# Reading a Cystatin-Fold Surface, One Swap at a Time

How does a small protein hold a surface that is greasy in some places and charged in others? Oily side chains want to be buried together, while charged ones want an opposite charge or water. A binder has to satisfy both demands at once, and a side chain that suits one patch can spoil its neighbour.

The target is a cystatin domain-containing protein from the tapeworm Mesocestoides corti. Cystatins are best known as inhibitors of cysteine proteases. The binder is a 75-residue minibinder. Every structure and every outcome below is computed by a model, not measured in a laboratory.

Target sequence: MSCKGVYMLLFVGLFLAFSEAQMGLLGGRRRMSRERLDSQEIQELVRAALKSSSPCSELVEIVDGTVQIVSGIKYQFSVRTAPKSSCGFADEGNPVSRLMIYLPAGRGSRPVYSTA

Starting binder sequence: PLSPEQEFFIRMLLDTLLEILEEEFGKKVKKKKGKKGGQYAENMTYEVKDGIIIVTYDHDGTPYIFYFPFYYYNQ

Predicted complex (target, then binder):
Amino acid sequence: MSCKGVYMLLFVGLFLAFSEAQMGLLGGRRRMSRERLDSQEIQELVRAALKSSSPCSELVEIVDGTVQIVSGIKYQFSVRTAPKSSCGFADEGNPVSRLMIYLPAGRGSRPVYSTA
Amino acid sequence: PLSPEQEFFIRMLLDTLLEILEEEFGKKVKKKKGKKGGQYAENMTYEVKDGIIIVTYDHDGTPYIFYFPFYYYNQ
């Protein structure tokens, strides 16, 4: 019996022993606090996602967001952006759009970004 | 030793867990900047062992222990 099998059994057992309330704590979609949204880590995460998915958009602010602990961490943000001057003339103000970021739990997994 | 990607993931996980626990227990907890050893916040420690992240959160003397699988991808 491998050590990985033992840890999986312990994880499942502890999950069951902690009841439905703990399942709601960790698996549910929760609104993020303003303090967390404004943190350096979240700001940098969102900027990296924008650099990848909307490279001509500069982050102005994260309007709101939710987080879920699943097989990794899934974020869903409303972000306000401004066009980068290096990409041409900007004349649209500061629109708000939706951004999804998924951080998988495994080694070799890469963040997944989606705009919707 | 943990890779930068693993350290980033753990930091994001622990920050999320702290926010959830502060909301559920109604108590702000100070994070430890530049964390050392396993101390992540005033009431939270963690350990990474055999692909599992083990987090201990103390609420008024009562320990709460969380286990998060942190599997390395096997090919």

The target site includes greasy residues such as L25, I69, I73 and L103, the basic residues R30, R36 and R107, and the acidic E41. Each design below changes the template, meaning the best design so far. A swap that helps joins the template; otherwise the template stays as it was.

## E24→K

Q: With respect to the target, is the E24→K design predicted to improve on the template?

A: Yes, an improvement is predicted, and K24 joins the template. Position 24 lies on the binder's first helix. The starting binder has no reliable modelled placement, so E24's contacts are unknown, and K24 makes no lasting contact with the target. The swap turns a negative charge positive, but the contacts do not explain the gain.

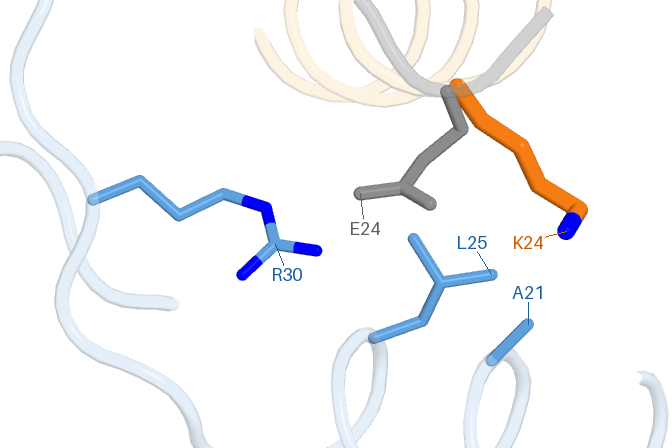
Close-up of E24→K, with the old side chain in gray, the new one in orange and target residues A21, L25 and R30 in blue. Here and below, any dashes link polar atoms that lie close in one sampled model; the description keeps to bonds found in a majority of the models.

## F9→Y

Q: Which direction does predicted binding move with F9→Y?

A: Upward, so Y9 is kept. On the first helix, F9 lies against the target's G72, I73, L103, P104 and A105. Y9 holds all of these except P104. The aromatic ring survives and gains a hydroxyl, so perhaps this mostly greasy spot welcomes a little polarity at the ring's edge.

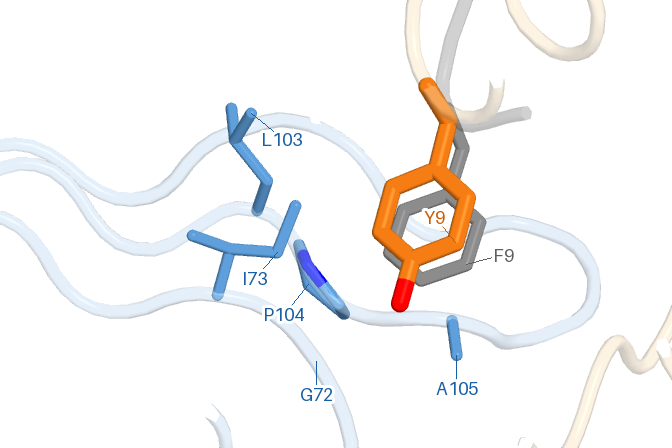
Close-up of F9→Y, with target residues G72, I73, L103, P104 and A105.

## I20→W + I65→L

Q: How does I20→W + I65→L alter the way the binder is predicted to recognise the target?

A: Predicted recognition worsens by a large margin, and the template stays. I20, on the first helix, nestles against the target's L25 and R30. I65, on the third strand, only grazes F18 and Q22. With both swaps, the model finds no dependable placement. Tryptophan is much bulkier than isoleucine and may not fit, but the pair was tested together, so neither swap can be blamed alone.

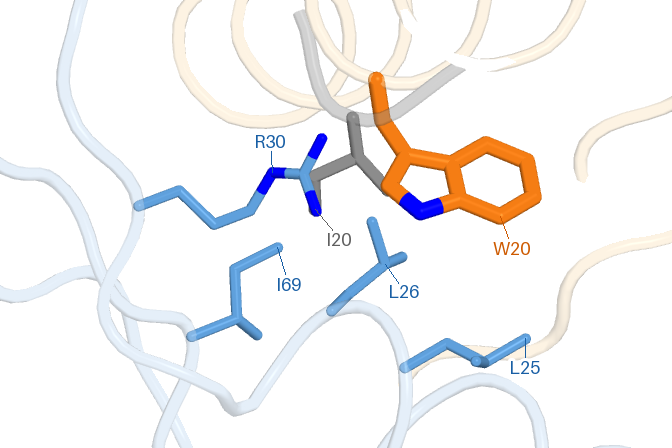
Close-up of I20→W, with target residues L25, L26, R30 and I69.

## P69→W

Q: We are deciding which designs to keep, so should P69→W be expected to bind the target worse than the template?

A: Yes, much worse than the template, which is retained. P69 sits on the third strand and lightly meets the target's S71 and A105. With W69, the modelled placement is no longer reliable. A small side chain has become a very large one, so crowding is a reasonable inference.

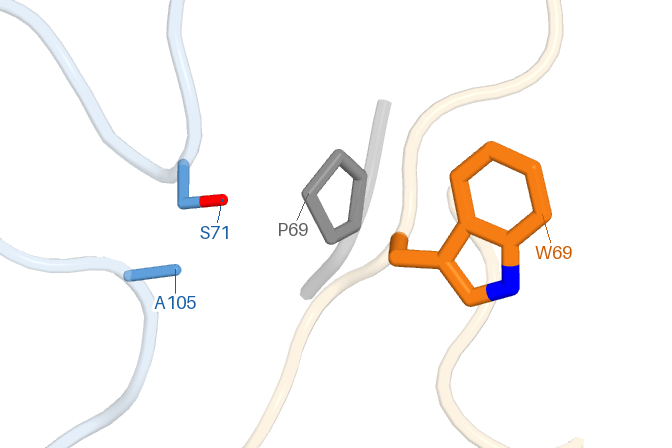
Close-up of P69→W, with target residues S71 and A105.

## M12→L

Q: Does the M12→L design show enhanced predicted affinity over the template?

A: Yes, enhanced, and L12 is carried forward. M12, on the first helix, rests against the target's E41 and L103. L12 touches more residues, though lightly: E41, I42, L45, I73, Y75 and L103. The binder's F8 and R11 also settle against E41. Leucine is greasy like methionine but more compact, which may suit this largely oily patch better.

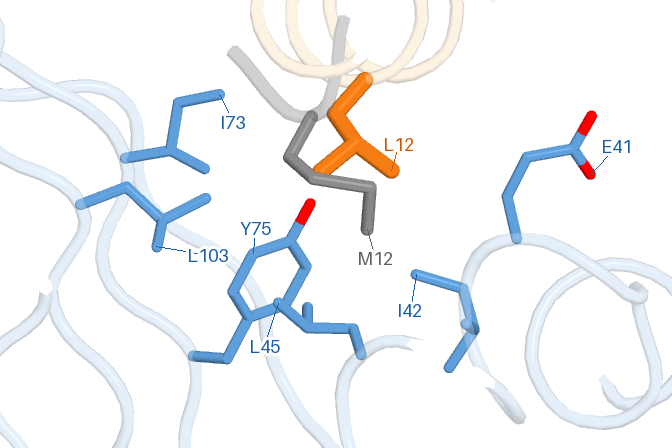
Close-up of M12→L, with target residues E41, I42, L45, I73, Y75 and L103.

## L12→I + L17→F

Q: With respect to the target, is the L12→I + L17→F design predicted to improve on the template?

A: No, it is predicted to be a large step backward, and L12 and L17 remain. Both lie on the first helix. L12 has its spread of light contacts, and L17 brushes the target's L26. The double swap leaves no trustworthy placement. Both new side chains are still greasy, so shape or size is the likelier problem, but the result cannot be divided between them.

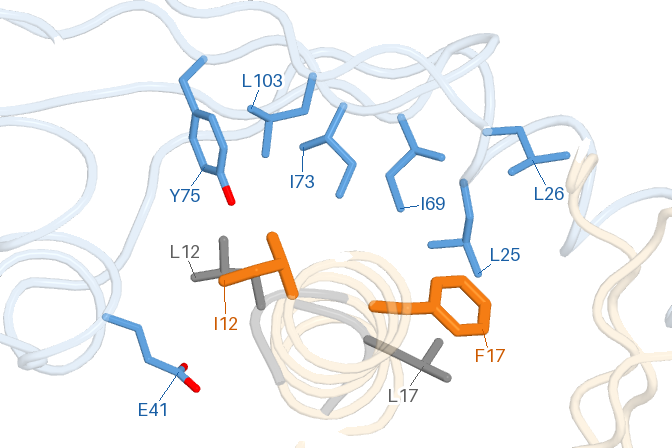
Close-up of L12→I, L17→F, with target residues L25, L26, E41, I69, I73, Y75 and L103.

## Y73→L

Q: Which direction does predicted binding move with Y73→L?

A: Nowhere; it stays flat, so Y73 remains in the template. This position is in the loop near the binder's end. Y73 has no lasting contact with the target, and L73 only skims R107. With so little contact before or after, a small effect is unsurprising.

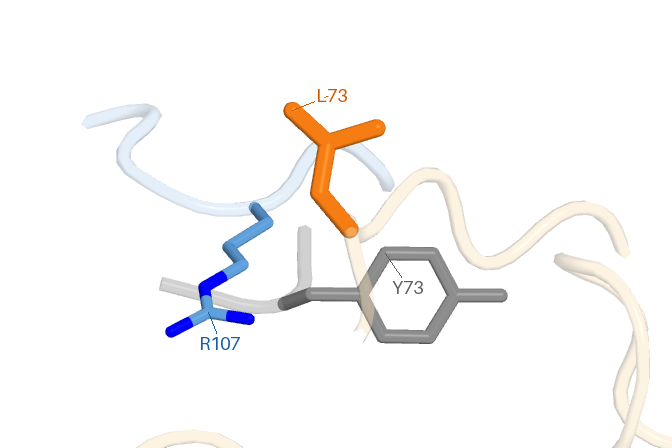
Close-up of Y73→L, with the old binder laid onto the new pose and target residue R107 drawn.

## Y71→E

Q: How does Y71→E alter the way the binder is predicted to recognise the target?

A: Predicted recognition is about unchanged, and Y71 stays. In the same end loop, Y71 shares a backbone-to-backbone hydrogen bond with the target's A105 and lies against G106. E71 keeps only a faint touch on G106. The lost contacts might suggest a penalty, yet none is predicted, and the contacts do not say why.

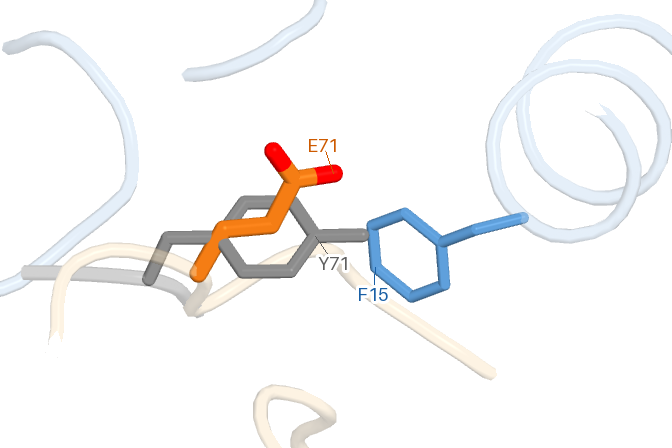
Close-up of Y71→E, with the old binder laid onto the new pose and target residue F15 drawn.

## L12→T + E19→D

Q: We are deciding which designs to keep, so should L12→T + E19→D be expected to bind the target worse than the template?

A: Yes, far worse than the template, which keeps L12 and E19. Both residues are on the first helix. L12 covers its oily patch, while E19 forms salt bridges with the target's R30 and R36. After the swaps, no placement is reliable. Threonine is smaller and more polar than leucine, and aspartate has a shorter reach than glutamate. Either change could hurt, and this pair cannot say which does.

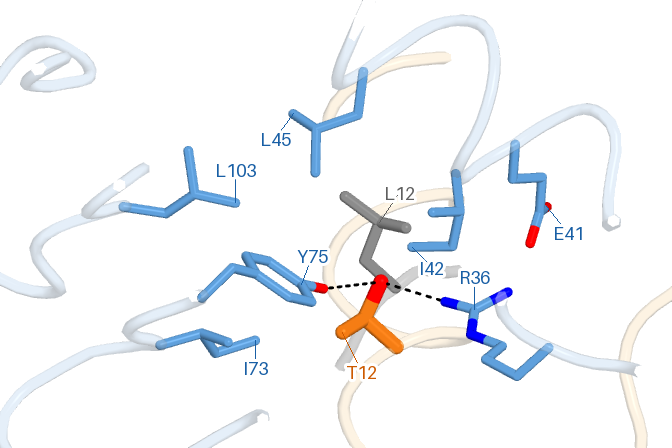
Close-up of L12→T, with target residues R36, E41, I42, L45, I73, Y75 and L103.

## E23→I

Q: Does the E23→I design show enhanced predicted affinity over the template?

A: No, it is comparable, and E23 is retained. On the first helix, E23 makes a salt bridge with the target's R30. I23 has no lasting contact, and the binder's K24 now sits near R30 with the same charge. That looks unfavorable on paper, so the flat prediction suggests that this one salt bridge contributes little overall.

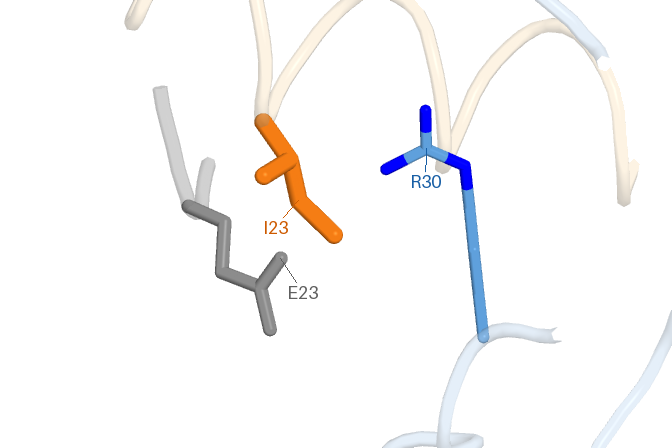
Close-up of E23→I, with target residue R30.

## Y9→F

Q: With respect to the target, is the Y9→F design predicted to improve on the template?

A: No, it is a large predicted step backward, so Y9 stays. F9 still rests against the target's G72, I73 and L103 but loses A105. Elsewhere, R11 leaves E41, L13 leaves I69 and E19 loses its salt bridge with R36, while L18 gains R36 and P63 gains F18. Only the hydroxyl has been removed, so its polarity seems to matter here.

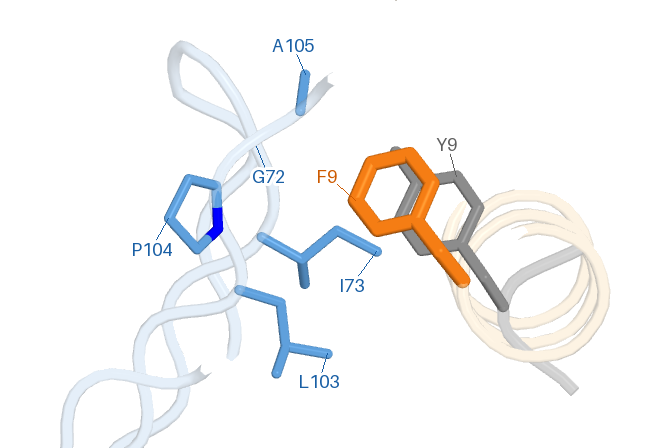
Close-up of Y9→F, with target residues G72, I73, L103, P104 and A105.

## Y9→L

Q: Which direction does predicted binding move with Y9→L?

A: Sharply downward, and the template is unchanged. Y9 lies against the target's G72, I73, L103 and A105, whereas L9 leaves the model without a dependable placement. Leucine is greasy but has neither ring nor hydroxyl, so greasiness alone appears not to be enough.

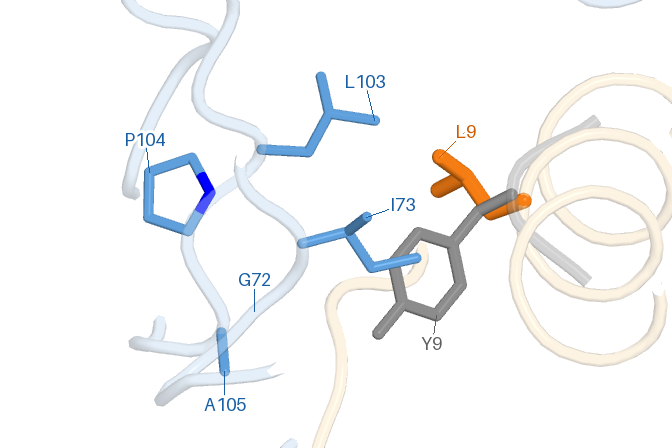
Close-up of Y9→L, with target residues G72, I73, L103, P104 and A105.

## L13→R

Q: How does L13→R alter the way the binder is predicted to recognise the target?

A: Predicted recognition worsens greatly, and L13 is kept. This first-helix leucine sits against the target's I69 and I73. With R13, the placement is no longer reliable. A positive charge is costly to bury among oily side chains, which probably accounts for the loss.

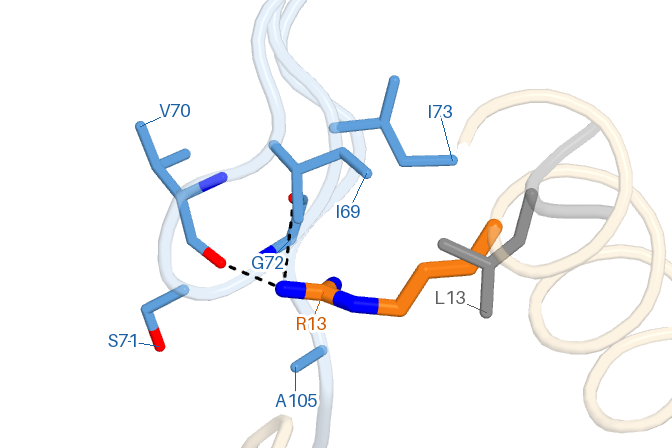
Close-up of L13→R, with target residues I69, V70, S71, G72, I73 and A105.

## I52→K + Y73→L

Q: We are deciding which designs to keep, so should I52→K + Y73→L be expected to bind the target worse than the template?

A: No, it should bind better, and both swaps are carried forward. Position 52, on the second strand, has no lasting target contact as isoleucine or as lysine. L73 lightly touches G108. Several contacts even disappear: R11 with E41, I20 with L25 and F66 with Q22. Y73→L alone was flat on this same template, so the gain seems to need I52→K, alone or in combination. The contacts do not reveal how.

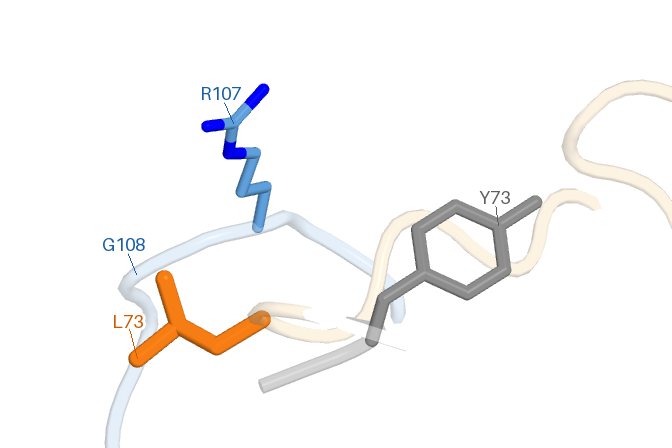
Close-up of Y73→L, with the old binder laid onto the new pose and target residues R107 and G108 drawn.

## I65→T

Q: Does the I65→T design show enhanced predicted affinity over the template?

A: No, it is comparable, so I65 stays. On the third strand, I65 leans on the target's V12, and T65 makes no lasting contact. Losing that greasy contact costs little in the prediction, which suggests a peripheral position.

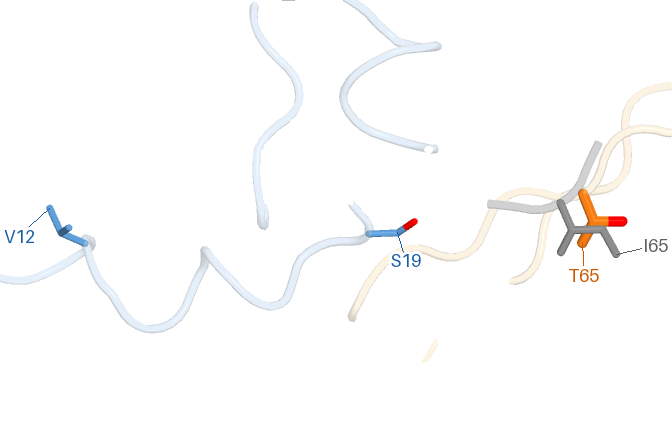
Close-up of I65→T, with target residues V12 and S19.

## Q6→E + Y72→D

Q: With respect to the target, is the Q6→E + Y72→D design predicted to improve on the template?

A: Yes, an improvement is predicted, and both swaps join the template. Q6, near the start of the first helix, has no lasting contact, but E6 forms a salt bridge with the target's R107. In the end loop, Y72 grazes A105, while D72 lightly touches R107. F70 also comes to rest on R107 as Y71 leaves it, and I20 regains L25. Two negative charges near a positive one make sense, though their shares cannot be separated.

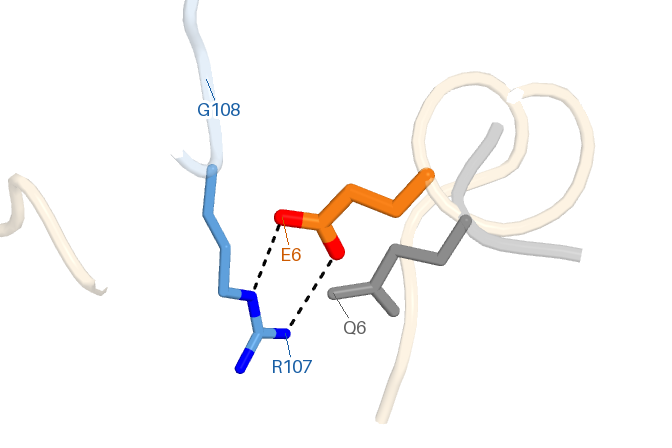
Close-up of Q6→E, with target residues R107 and G108.

## F66→N + Y71→W

Q: Which direction does predicted binding move with F66→N + Y71→W?

A: Downward, so F66 and Y71 remain. On the third strand, F66 lies against the target's Q22, while N66 only skims Q22, M23 and L26. In the loop, Y71 shares backbone hydrogen bonds with A105 and R107 and rests on A105 and G106; W71 sits on R107 instead. Trading a greasy ring for a small polar group may weaken the strand's hold, but the two swaps are not separated.

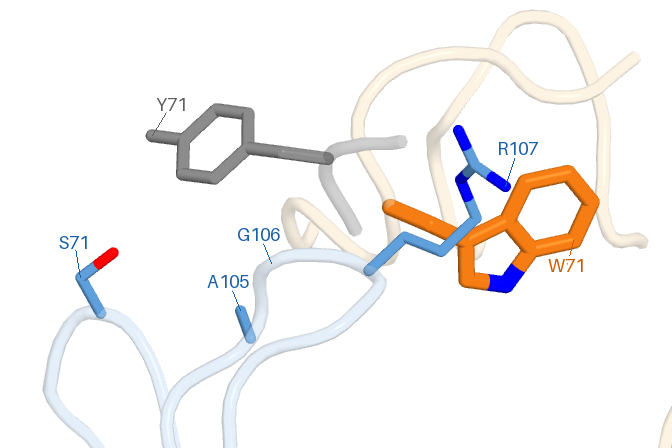
Close-up of Y71→W, with target residues S71, A105, G106 and R107.

## Y9→T + F66→S

Q: How does Y9→T + F66→S alter the way the binder is predicted to recognise the target?

A: Predicted recognition worsens by a large margin, and the template stands. Y9 rests on the target's I73 and L103, but T9 keeps only L103. S66 merely brushes Q22, where F66 had a firmer contact. New hydrogen bonds from P1 to R107 and from E6 to G108 do not make up for this. Both swaps remove an aromatic ring, a plausible shared cause, though their effects are not separated.

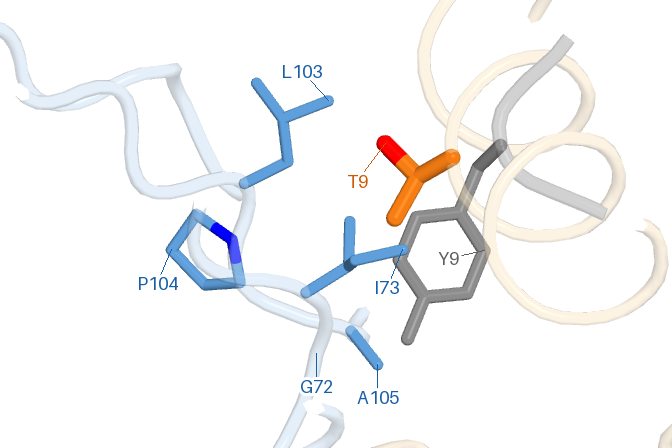
Close-up of Y9→T, with target residues G72, I73, L103, P104 and A105.

## The best design

The best design overall is the one that gained Q6→E + Y72→D. It also carries E24→K, F9→Y, M12→L, I52→K and Y73→L, and it is predicted to be far better than the start.

Final binder sequence: PLSPEEEFYIRLLLDTLLEILEEKFGKKVKKKKGKKGGQYAENMTYEVKDGKIIVTYDHDGTPYIFYFPFYDLNQ

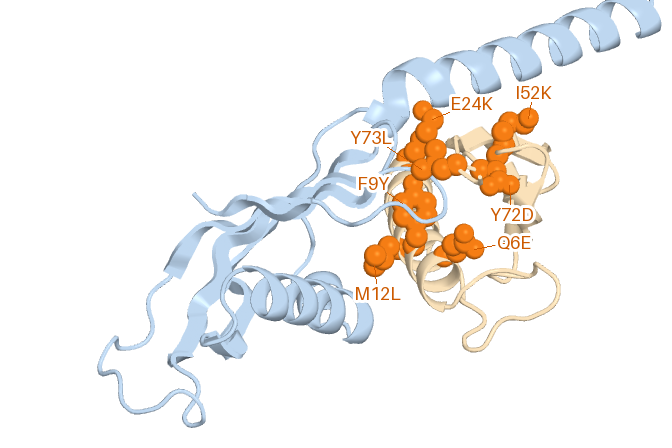
The whole final complex, with the target in pale blue, the binder in pale orange and the side chains that differ from the start shown as orange spheres.

## What this target wants from a binder

The predictions favor a first helix with a greasy face. Position 9 has the clearest preference: tyrosine is favored over phenylalanine and leucine, and threonine also fared badly, though alongside F66→S. Position 12 favors leucine over methionine; isoleucine and threonine did poorly, but only in pairs. Position 13 wants a greasy side chain and not a positive charge. At position 20, isoleucine fits against L25, L26 and R30, and tryptophan is a doubtful choice.

Around that face, the target's arginines invite acidic partners. In the final model, E6 pairs with R107, E19 with R36 and E23 with R30. These pairs are not equally important: replacing E23 changed little, and the evidence for E6 and E19 comes from paired swaps.

On the third strand, P69 should not become tryptophan, and F66 is best left aromatic, with the caution that its replacements were never tested alone. Positions 65, 71 and 73 tolerated at least one single swap. K24 and K52 accompany predicted gains that their contacts do not explain, so they are worth keeping but offer no firm rule.

The predictions therefore favor matching greasy with greasy and acid with arginine, while avoiding buried charge and abrupt increases in bulk.